Scientist: The target is the phosphatidylglycerol/phosphatidylinositol transfer protein from Mucoraceae.

Target sequence: MIFKLQNLIWSSLLILLTNNVLAEESNVKVSYCGSDNDILSIQELSFEPEFIQPGDDVMIYGSGSLSKDISLGTKIEVVLKYGGTDYYKTTIDYCSFVLEKEIDGDLQCPVHEGALEVAQKVTIPKNIAKGVYTLHLQGKTDEGESIGCADLQATF

Starting binder: ENFFNSTLIGLLNGSEEEQIEFGMFMLDVILALFGIDPNSKNPKQKKAVEEIREEFKEEMKKLYKELQ

The two are predicted to dock like this:
């Protein structure tokens, strides 16, 4: 009797601890809006931790593979949404951005066919208004071919 | 020189400063996804990132004024 009760207590405690530590509410969501024919096959796009707060550091991990090179004329459409309404839109000419600033990052221009990975730390400002934020990213080649599409959402 | 072809469509609830700080955070996320360390200590990379951040901040300020 005592041995069975002790096992039930430990099992219940372990479930509560793991749920509270590992299953605490995530306030980030990643979804993919692309197709199987996209040039970039995304394997991972994630945040660590998945519960983020103003003032935190967060690691952003991305990995995937390109079926061909990403080169001159590539455009990245960026849409920032607040509560489902478009807040801000921009289009980035990728190679102009990388080449004119002489950025020495992990991704160059051209970005060569094959595997790619990114892992970078970003700091969340302490001064963020409450709400639901979505970052929409969509890449297209100069000829209009789809590179990739993702939505990154955070709730503060 | 301006790599951003942008439109500011709406305003967040909050002050201009809060909106600009969120925009700077979103820029850092975009840089991270491009494989650029937004906190690089490499002098050349740090300078490039600082220039990008200043250009974006000035554009955000300009767009905010135009919506007033």

Colleague: All structures and changes in binding here are computed predictions, not laboratory measurements.

Scientist: What happens to the binder with histidine in place of Phe22, glutamine in place of Phe25, tyrosine in place of Phe34 and aspartate in place of Gly35?

Colleague: That variant ranks far worse than the start and adopts a different pose. The three phenylalanines on the binder's first helix originally cover hydrophobic target residues, including Leu80, Ile124 and Ile76, while Gly35 hydrogen-bonds to target Asp106 and Gln120. Their replacements find other partners. Added polarity probably suits this surface poorly, though no single mutation can be blamed.

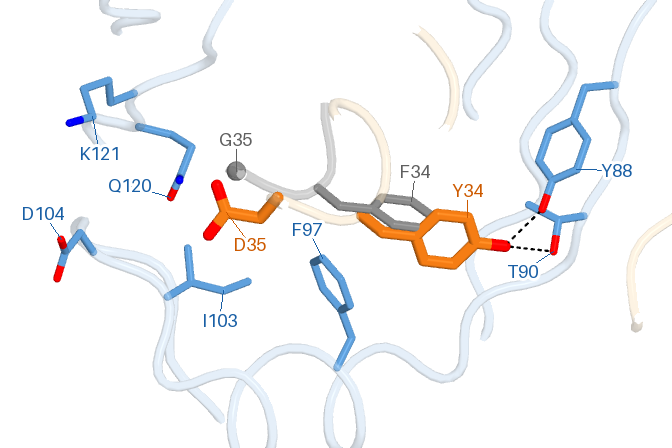
Tyrosine in place of Phe34 and aspartate in place of Gly35 near target Tyr88, Phe97 and Ile103, with the old binder overlaid on the new pose, old side chains gray, new ones orange and target residues blue. Dashes in these pictures mark polar contacts in a single prediction; a bond that most other predictions lack is treated as absent in the text.

Scientist: Back on the starting design, what about isoleucine in place of Phe3, glutamine in place of Phe4, glycine in place of Leu11 and leucine in place of Glu17?

Colleague: The ranking is essentially unchanged, so none is kept. Binder residue 3 leaves the target helix around Phe97 for Thr90, but binder Asn2 moves against Phe97, perhaps compensating. Binder positions 11 and 17 have little contact to lose.

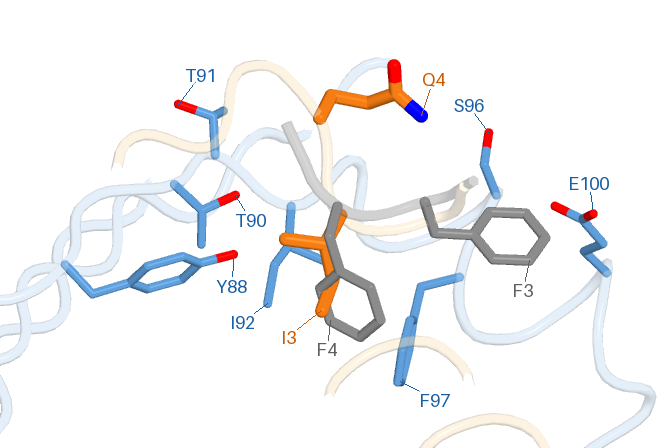
Isoleucine in place of Phe3 and glutamine in place of Phe4, near target Thr90, Thr91 and Phe97.

Scientist: And proline in place of Asn13?

Colleague: The modelled interface improves, making this the best design so far. The asparagine in this binder loop only grazes target Tyr82 and Ala129, whereas proline rests against both. Its compact, nonpolar ring plausibly fits that patch while steadying the loop.

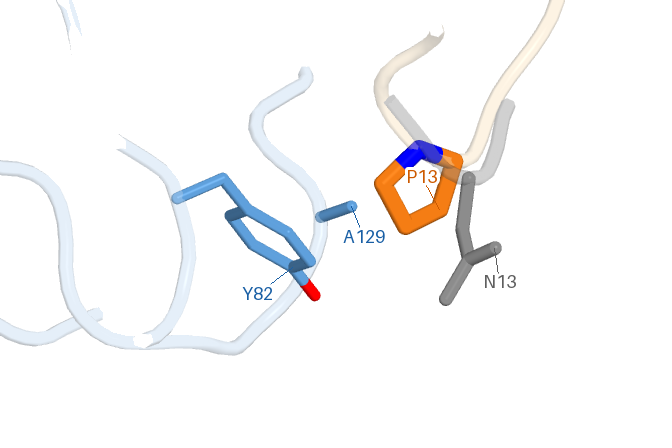
Proline in place of Asn13, beside target Tyr82 and Ala129.

Scientist: Keeping Pro13, what does histidine in place of Asp37 do?

Colleague: It ranks worse and is dropped. Histidine lies closer against target Gln120, but nearby binder Asn39 loses its hydrogen bond to the backbone of target Lys121. The larger side chain may disturb the loop between the binder's helices.

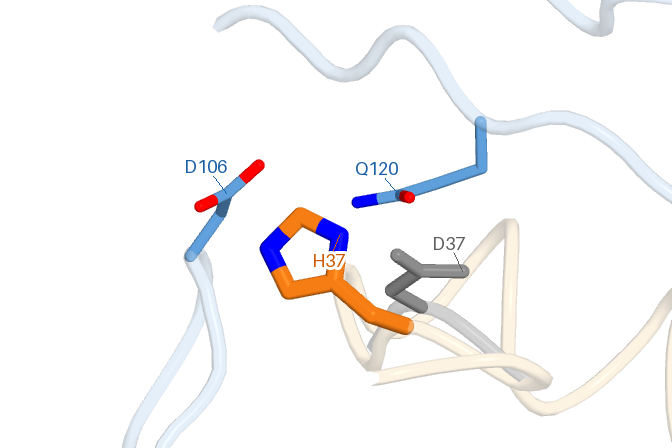
Histidine in place of Asp37, near target Asp106 and Gln120.

Scientist: How about lysine in place of Asp28?

Colleague: The modelled interface deteriorates, so Asp28 stays. From the binder's first helix, aspartate leans on target Val122, which lysine hardly reaches. The charge reversal may matter, but the contacts don't show how.

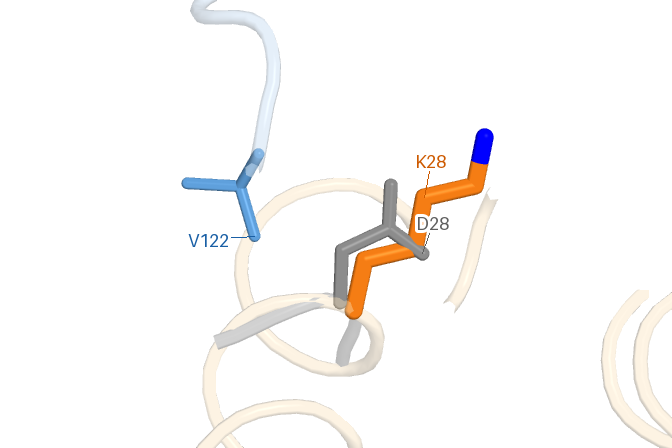
Lysine in place of Asp28, beside target Val122.

Scientist: Suppose we have serine in place of Phe3, leucine in place of Asn5, and phenylalanine in place of both Thr7 and Met26.

Colleague: That ranks worse and is set aside. Binder Ser3 gives up the ring's contacts with target Ser96, Phe97, Glu100 and Lys101, and the binder's strand loses backbone hydrogen bonds to target Lys89 and Thr90. Binder Phe26 reaches more of the target, apparently too little to offset the poorer strand pairing and lost packing.

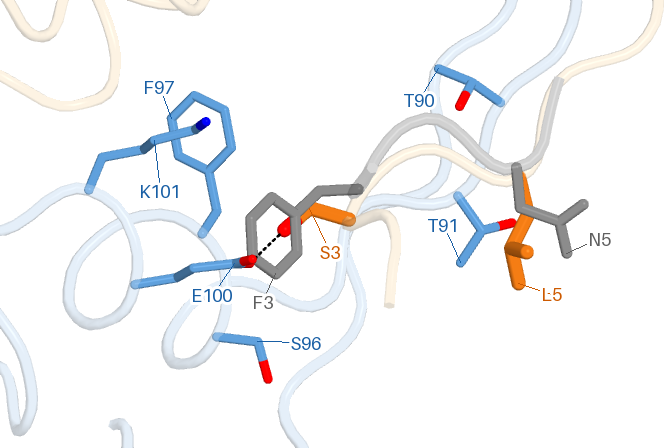
Serine in place of Phe3 and leucine in place of Asn5, near target Thr90, Thr91 and Phe97.

Scientist: What about alanine in place of Leu12, phenylalanine in place of Pro13, methionine in place of Val29 and valine in place of Asn39?

Colleague: This variant ranks worse, so we keep none of it. Binder Phe13 takes over Leu12's contacts with target Tyr82, Tyr87 and Tyr133, and Met29 reaches target Phe47. However, valine's side chain cannot replace Asn39's hydrogen bond to target Lys121. The individual effects can't be separated here.

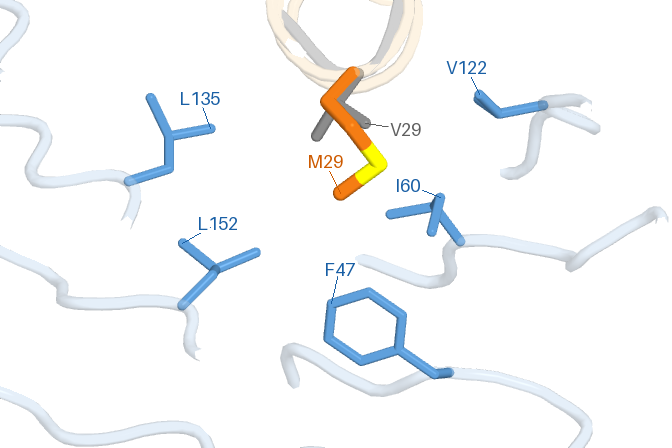
Methionine in place of Val29, among target Phe47, Ile60 and Val122.

Scientist: And tyrosine in place of Phe3, asparagine in place of Gln45 and valine in place of Ile52?

Colleague: It ranks better, and all three mutations carry forward. Binder Tyr3 keeps the aromatic packing on the target helix, adding a hydrogen bond to target Lys101 and a backbone pairing with Asp93. On the binder's second helix, Asn45 retains the hydrogen bond to target Asp104 and nestles against it, while Val52 still meets target Phe97 and Lys101. The added bonds may help, but the credit belongs to the set.

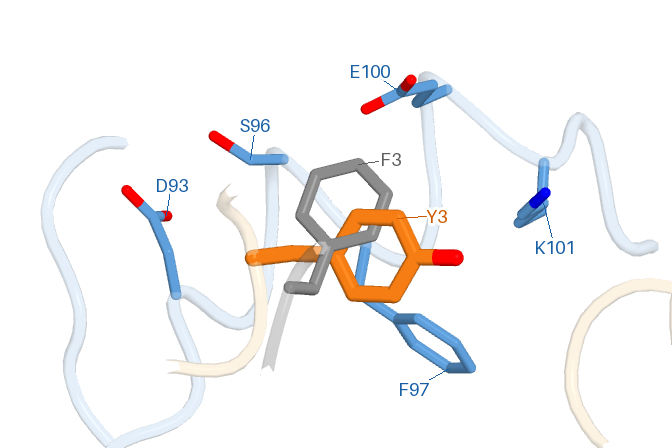
Tyrosine in place of Phe3, near target Asp93, Phe97 and Lys101.

Scientist: From there, what does valine in place of Phe34 do?

Colleague: The modelled interface deteriorates, and valine is rejected. At the end of the binder's first helix, phenylalanine spans target Ile76, Ile92, Tyr94 and Phe97; valine reaches only Tyr94. Neighboring binder Gly35 also loses its backbone bond to target Asp106. Valine is probably too short, and its branching near the backbone is less favorable in a helix.

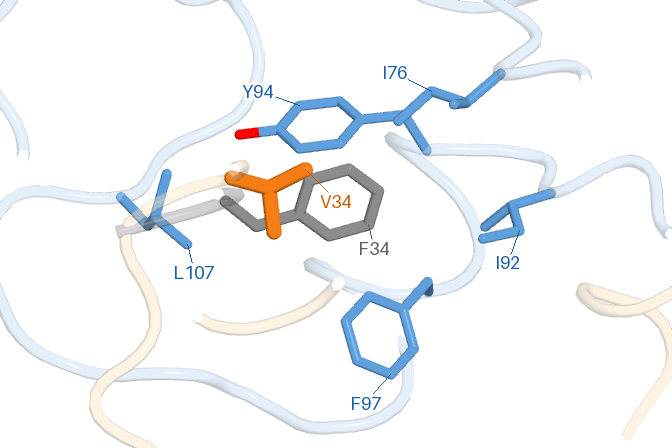
Valine in place of Phe34, near target Ile76, Ile92, Tyr94 and Phe97.

Scientist: How about glutamate in place of Thr7, glycine in place of Leu12, and leucine in place of both Gly23 and Phe34?

Colleague: The modelled interface improves, and this becomes the best design so far. Binder Glu7 keeps the backbone pairing with target Lys89 and adds a salt bridge to it. Leu23 gives the binder a hydrophobic contact with target Tyr88 that glycine lacks. As binder residue 12 withdraws, Pro13 picks up target Tyr87 and Tyr133. Binder Leu34, unlike valine, holds both Tyr94 and Phe97 of the target. Which mutation matters most is unresolved.

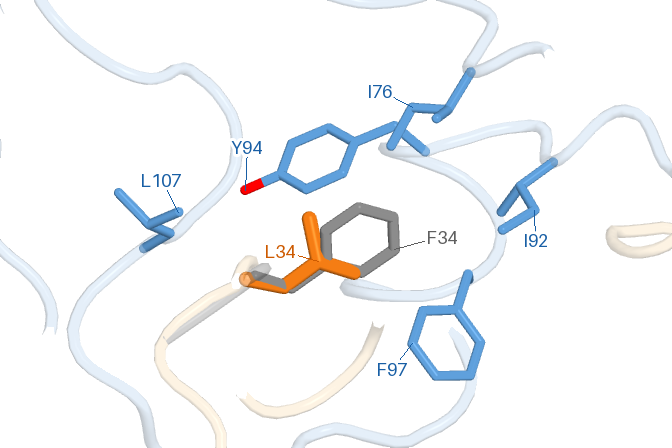
Leucine in place of Phe34, near target Ile76, Ile92, Tyr94 and Phe97.

Scientist: What follows from histidine in place of Glu21, tyrosine in place of Phe22, proline in place of Ala32 and serine in place of Ala48?

Colleague: The variant ranks far worse and is discarded. Binder Tyr22 leaves target Leu80, Tyr133 and Phe156 and hydrogen-bonds to the target backbone at Asn127 and Ala129. Binder Ser48 loses touch with target Ile103. Proline may also distort the first helix, since the following loop loses bonds to target Gln120 and Lys121.

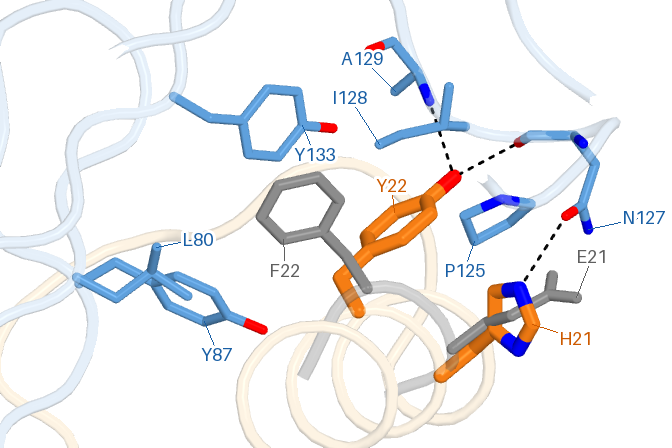
Tyrosine in place of Phe22 and histidine in place of Glu21, near target Leu80, Pro125, Asn127 and Ala129.

Scientist: And valine in place of Ile9, histidine in place of Leu23, phenylalanine in place of Leu34 and threonine in place of Lys44?

Colleague: It ranks about level, so the best design so far stands. Binder Val9 preserves isoleucine's contacts along target Asp86 to Lys89, and His23 still covers target Tyr88. Binder Phe34 regains target Ile76 and Ile92, while Thr44 largely lets go of target Glu102. Gains and losses may cancel.

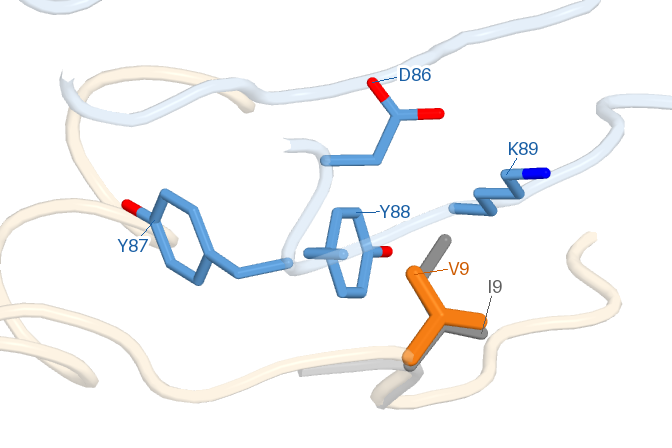
Valine in place of Ile9, alongside target Asp86, Tyr87, Tyr88 and Lys89.

Scientist: What about lysine in place of Ile9, alanine in place of Phe25 and leucine in place of Asp37?

Colleague: That ranks worse and isn't kept. Binder Lys9 puts a positive charge near target Lys89, and Ala25 abandons target Val122, Thr123 and Ile124, retaining only Pro125. Repulsion and lost packing are both plausible causes, despite binder Leu37 meeting target Gln120.

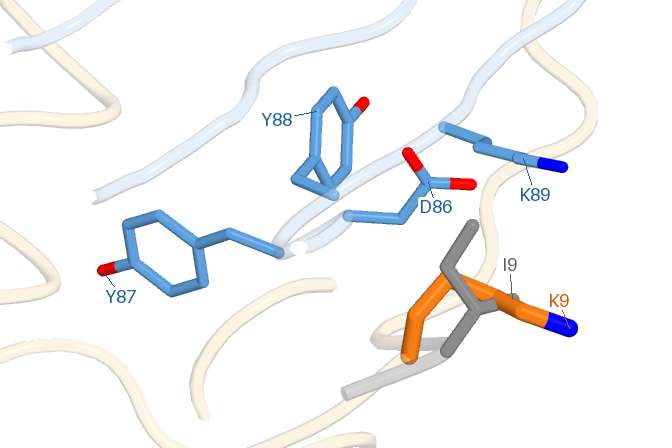
Lysine in place of Ile9, near target Asp86, Tyr87 and Lys89.

Scientist: What does phenylalanine in place of Pro13 do alone?

Colleague: The modelled interface deteriorates, so proline remains. Phenylalanine keeps target Tyr82, Ala129 and Tyr133 but misses Tyr87, and binder Ile9 slips off target Tyr88. This suggests proline's shape or rigidity matters more here than hydrophobic bulk.

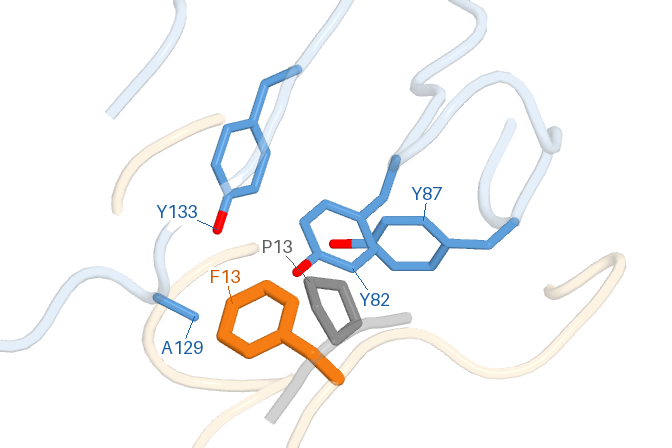
Phenylalanine in place of Pro13, among target Tyr82, Tyr87, Ala129 and Tyr133.

Scientist: And leucine in place of Ala32?

Colleague: It ranks worse, leaving alanine in place. Leucine reaches target Ile60, but binder Leu33 loses that same contact, and Gly35 loses its hydrogen bond to target Gln120. A small residue here probably lets the helix end sit closely against the target.

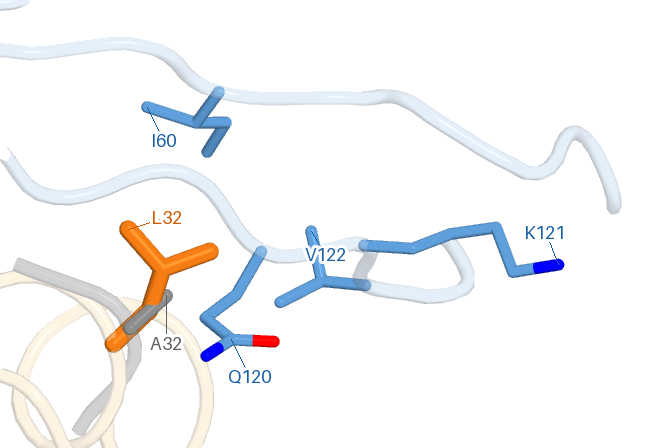
Leucine in place of Ala32, near target Ile60 and Gln120.

Scientist: Suppose we take phenylalanine in place of both Pro13 and Leu23, isoleucine in place of Val29 and valine in place of Ile36.

Colleague: The modelled interface deteriorates, and none carries forward. Binder Phe23 adds target Leu80 and Tyr87, and Val36 adds target Leu107. Yet binder residue 13 loses target Ala129, and Gly35 loses its backbone bond to target Asp106. Phe13 is unfavorable alone, so it may contribute here.

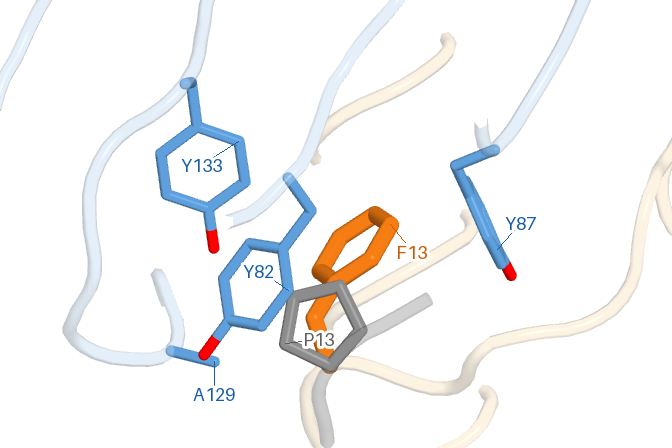
Phenylalanine in place of Pro13, beside target Tyr82, Tyr87, Ala129 and Tyr133.

Scientist: How about phenylalanine in place of Pro13, tyrosine in place of Glu18 and glutamate in place of Leu33?

Colleague: This one ranks far worse and is dropped. Binder Glu33 trades target Ile60 for Leu137, bringing a charge into hydrophobic surroundings, which is probably costly. Binder Tyr18 meets target Asn127, but the binder's Tyr3 shifts from target Asp93, Ser96 and Phe97 to Lys89. With Phe13 present too, glutamate can't take all the blame.

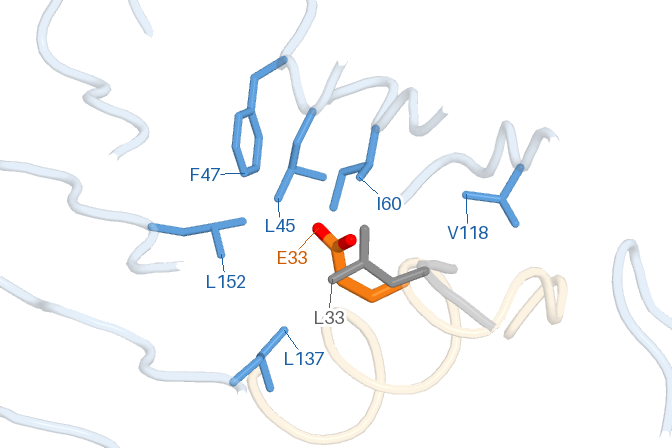
Glutamate in place of Leu33, among target Leu45, Phe47, Ile60 and Leu137.

Scientist: What about aspartate in place of Leu8, arginine in place of Glu21 and isoleucine in place of Lys44?

Colleague: It ranks worse, so nothing is adopted. Binder residue 8 leaves target Tyr88 and pairs with the Lys89 backbone, and neighboring hydrogen bonds rearrange, suggesting the strand slips without its hydrophobic anchor. Binder Arg21 still meets target Pro125, while Ile44 only brushes target Glu102.

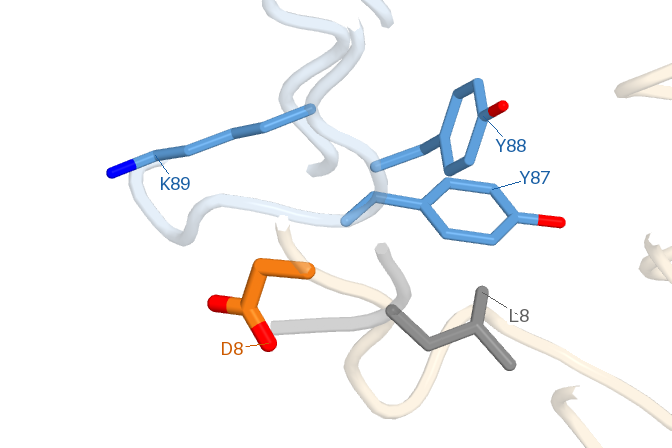
Aspartate in place of Leu8, alongside target Tyr87, Tyr88 and Lys89.

Scientist: And leucine in place of Tyr3, tryptophan in place of Phe22 and phenylalanine in place of Met60?

Colleague: The ranking hardly moves, and the best design so far is retained. Binder Leu3 keeps target Asp93, Ser96 and Phe97 but loses Glu100 and Lys101. Binder Trp22 exchanges target Leu80 for Pro125, and binder Phe60 stays on target Tyr88. Together, these hydrophobic replacements seem tolerated.

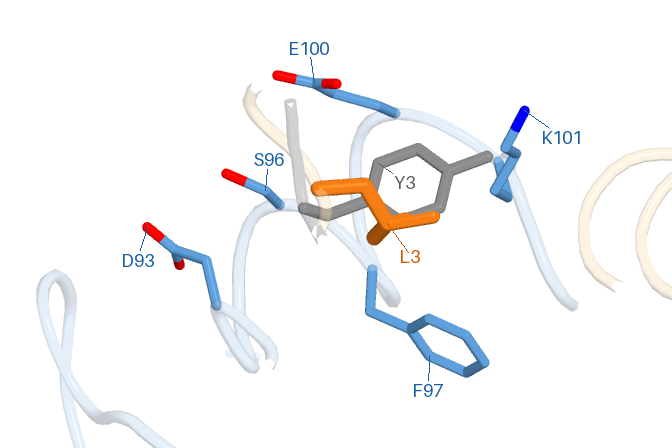
Leucine in place of Tyr3, near target Asp93, Ser96 and Phe97.

Scientist: Which design is best overall?

Colleague: It is this one: ENYFNSELIGLGPGSEEEQIEFLMFMLDVILALLGIDPNSKNPKNKKAVEEVREEFKEEMKKLYKELQ

It carries Tyr3, Glu7, Gly12, Pro13, Leu23, Leu34, Asn45 and Val52. It ranks far better than the start, and its interface is confidently predicted.

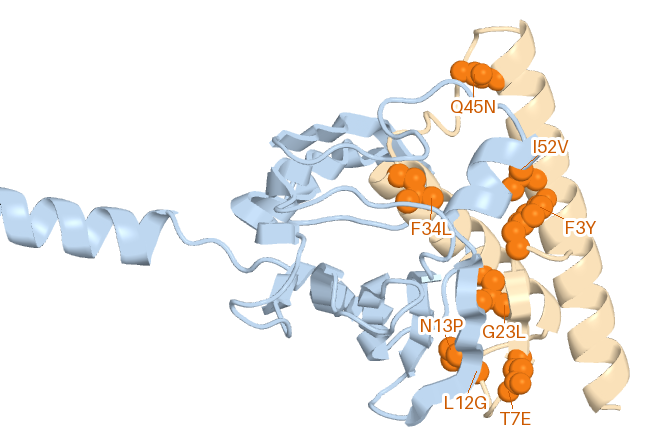
The final complex, with the target pale blue, the binder pale orange and side chains that differ from the start as orange spheres.

Scientist: So what does this target want from a binder?

Colleague: The predictions favor a binder strand paired with the target backbone from Tyr87 to Asp93, with hydrophobic residues at binder positions 8 and 9. Tyrosine at 3, against the target helix, and glutamate at 7, beside target Lys89, each belong to favorable combinations. Proline at 13 helps on its own.

Along the binder's first helix, they favor nonpolar aromatic rings at 22 and 25, hydrophobic side chains at 23, 26, 29, 30 and 33, aspartate over lysine at 28, alanine at 32, and leucine or phenylalanine at 34. Beyond it, binder Gly35, Asn39 and Asn45 supply hydrogen bonds to the target backbone.

They disfavor bulk at binder positions 13 and 32, histidine at 37 and valine at 34. Judging from combined mutations, they also disfavor charge at 8 or 33, lysine beside target Lys89 and proline within the first helix. Extra packing seldom pays in these models when it displaces hydrogen bonds involving the backbone.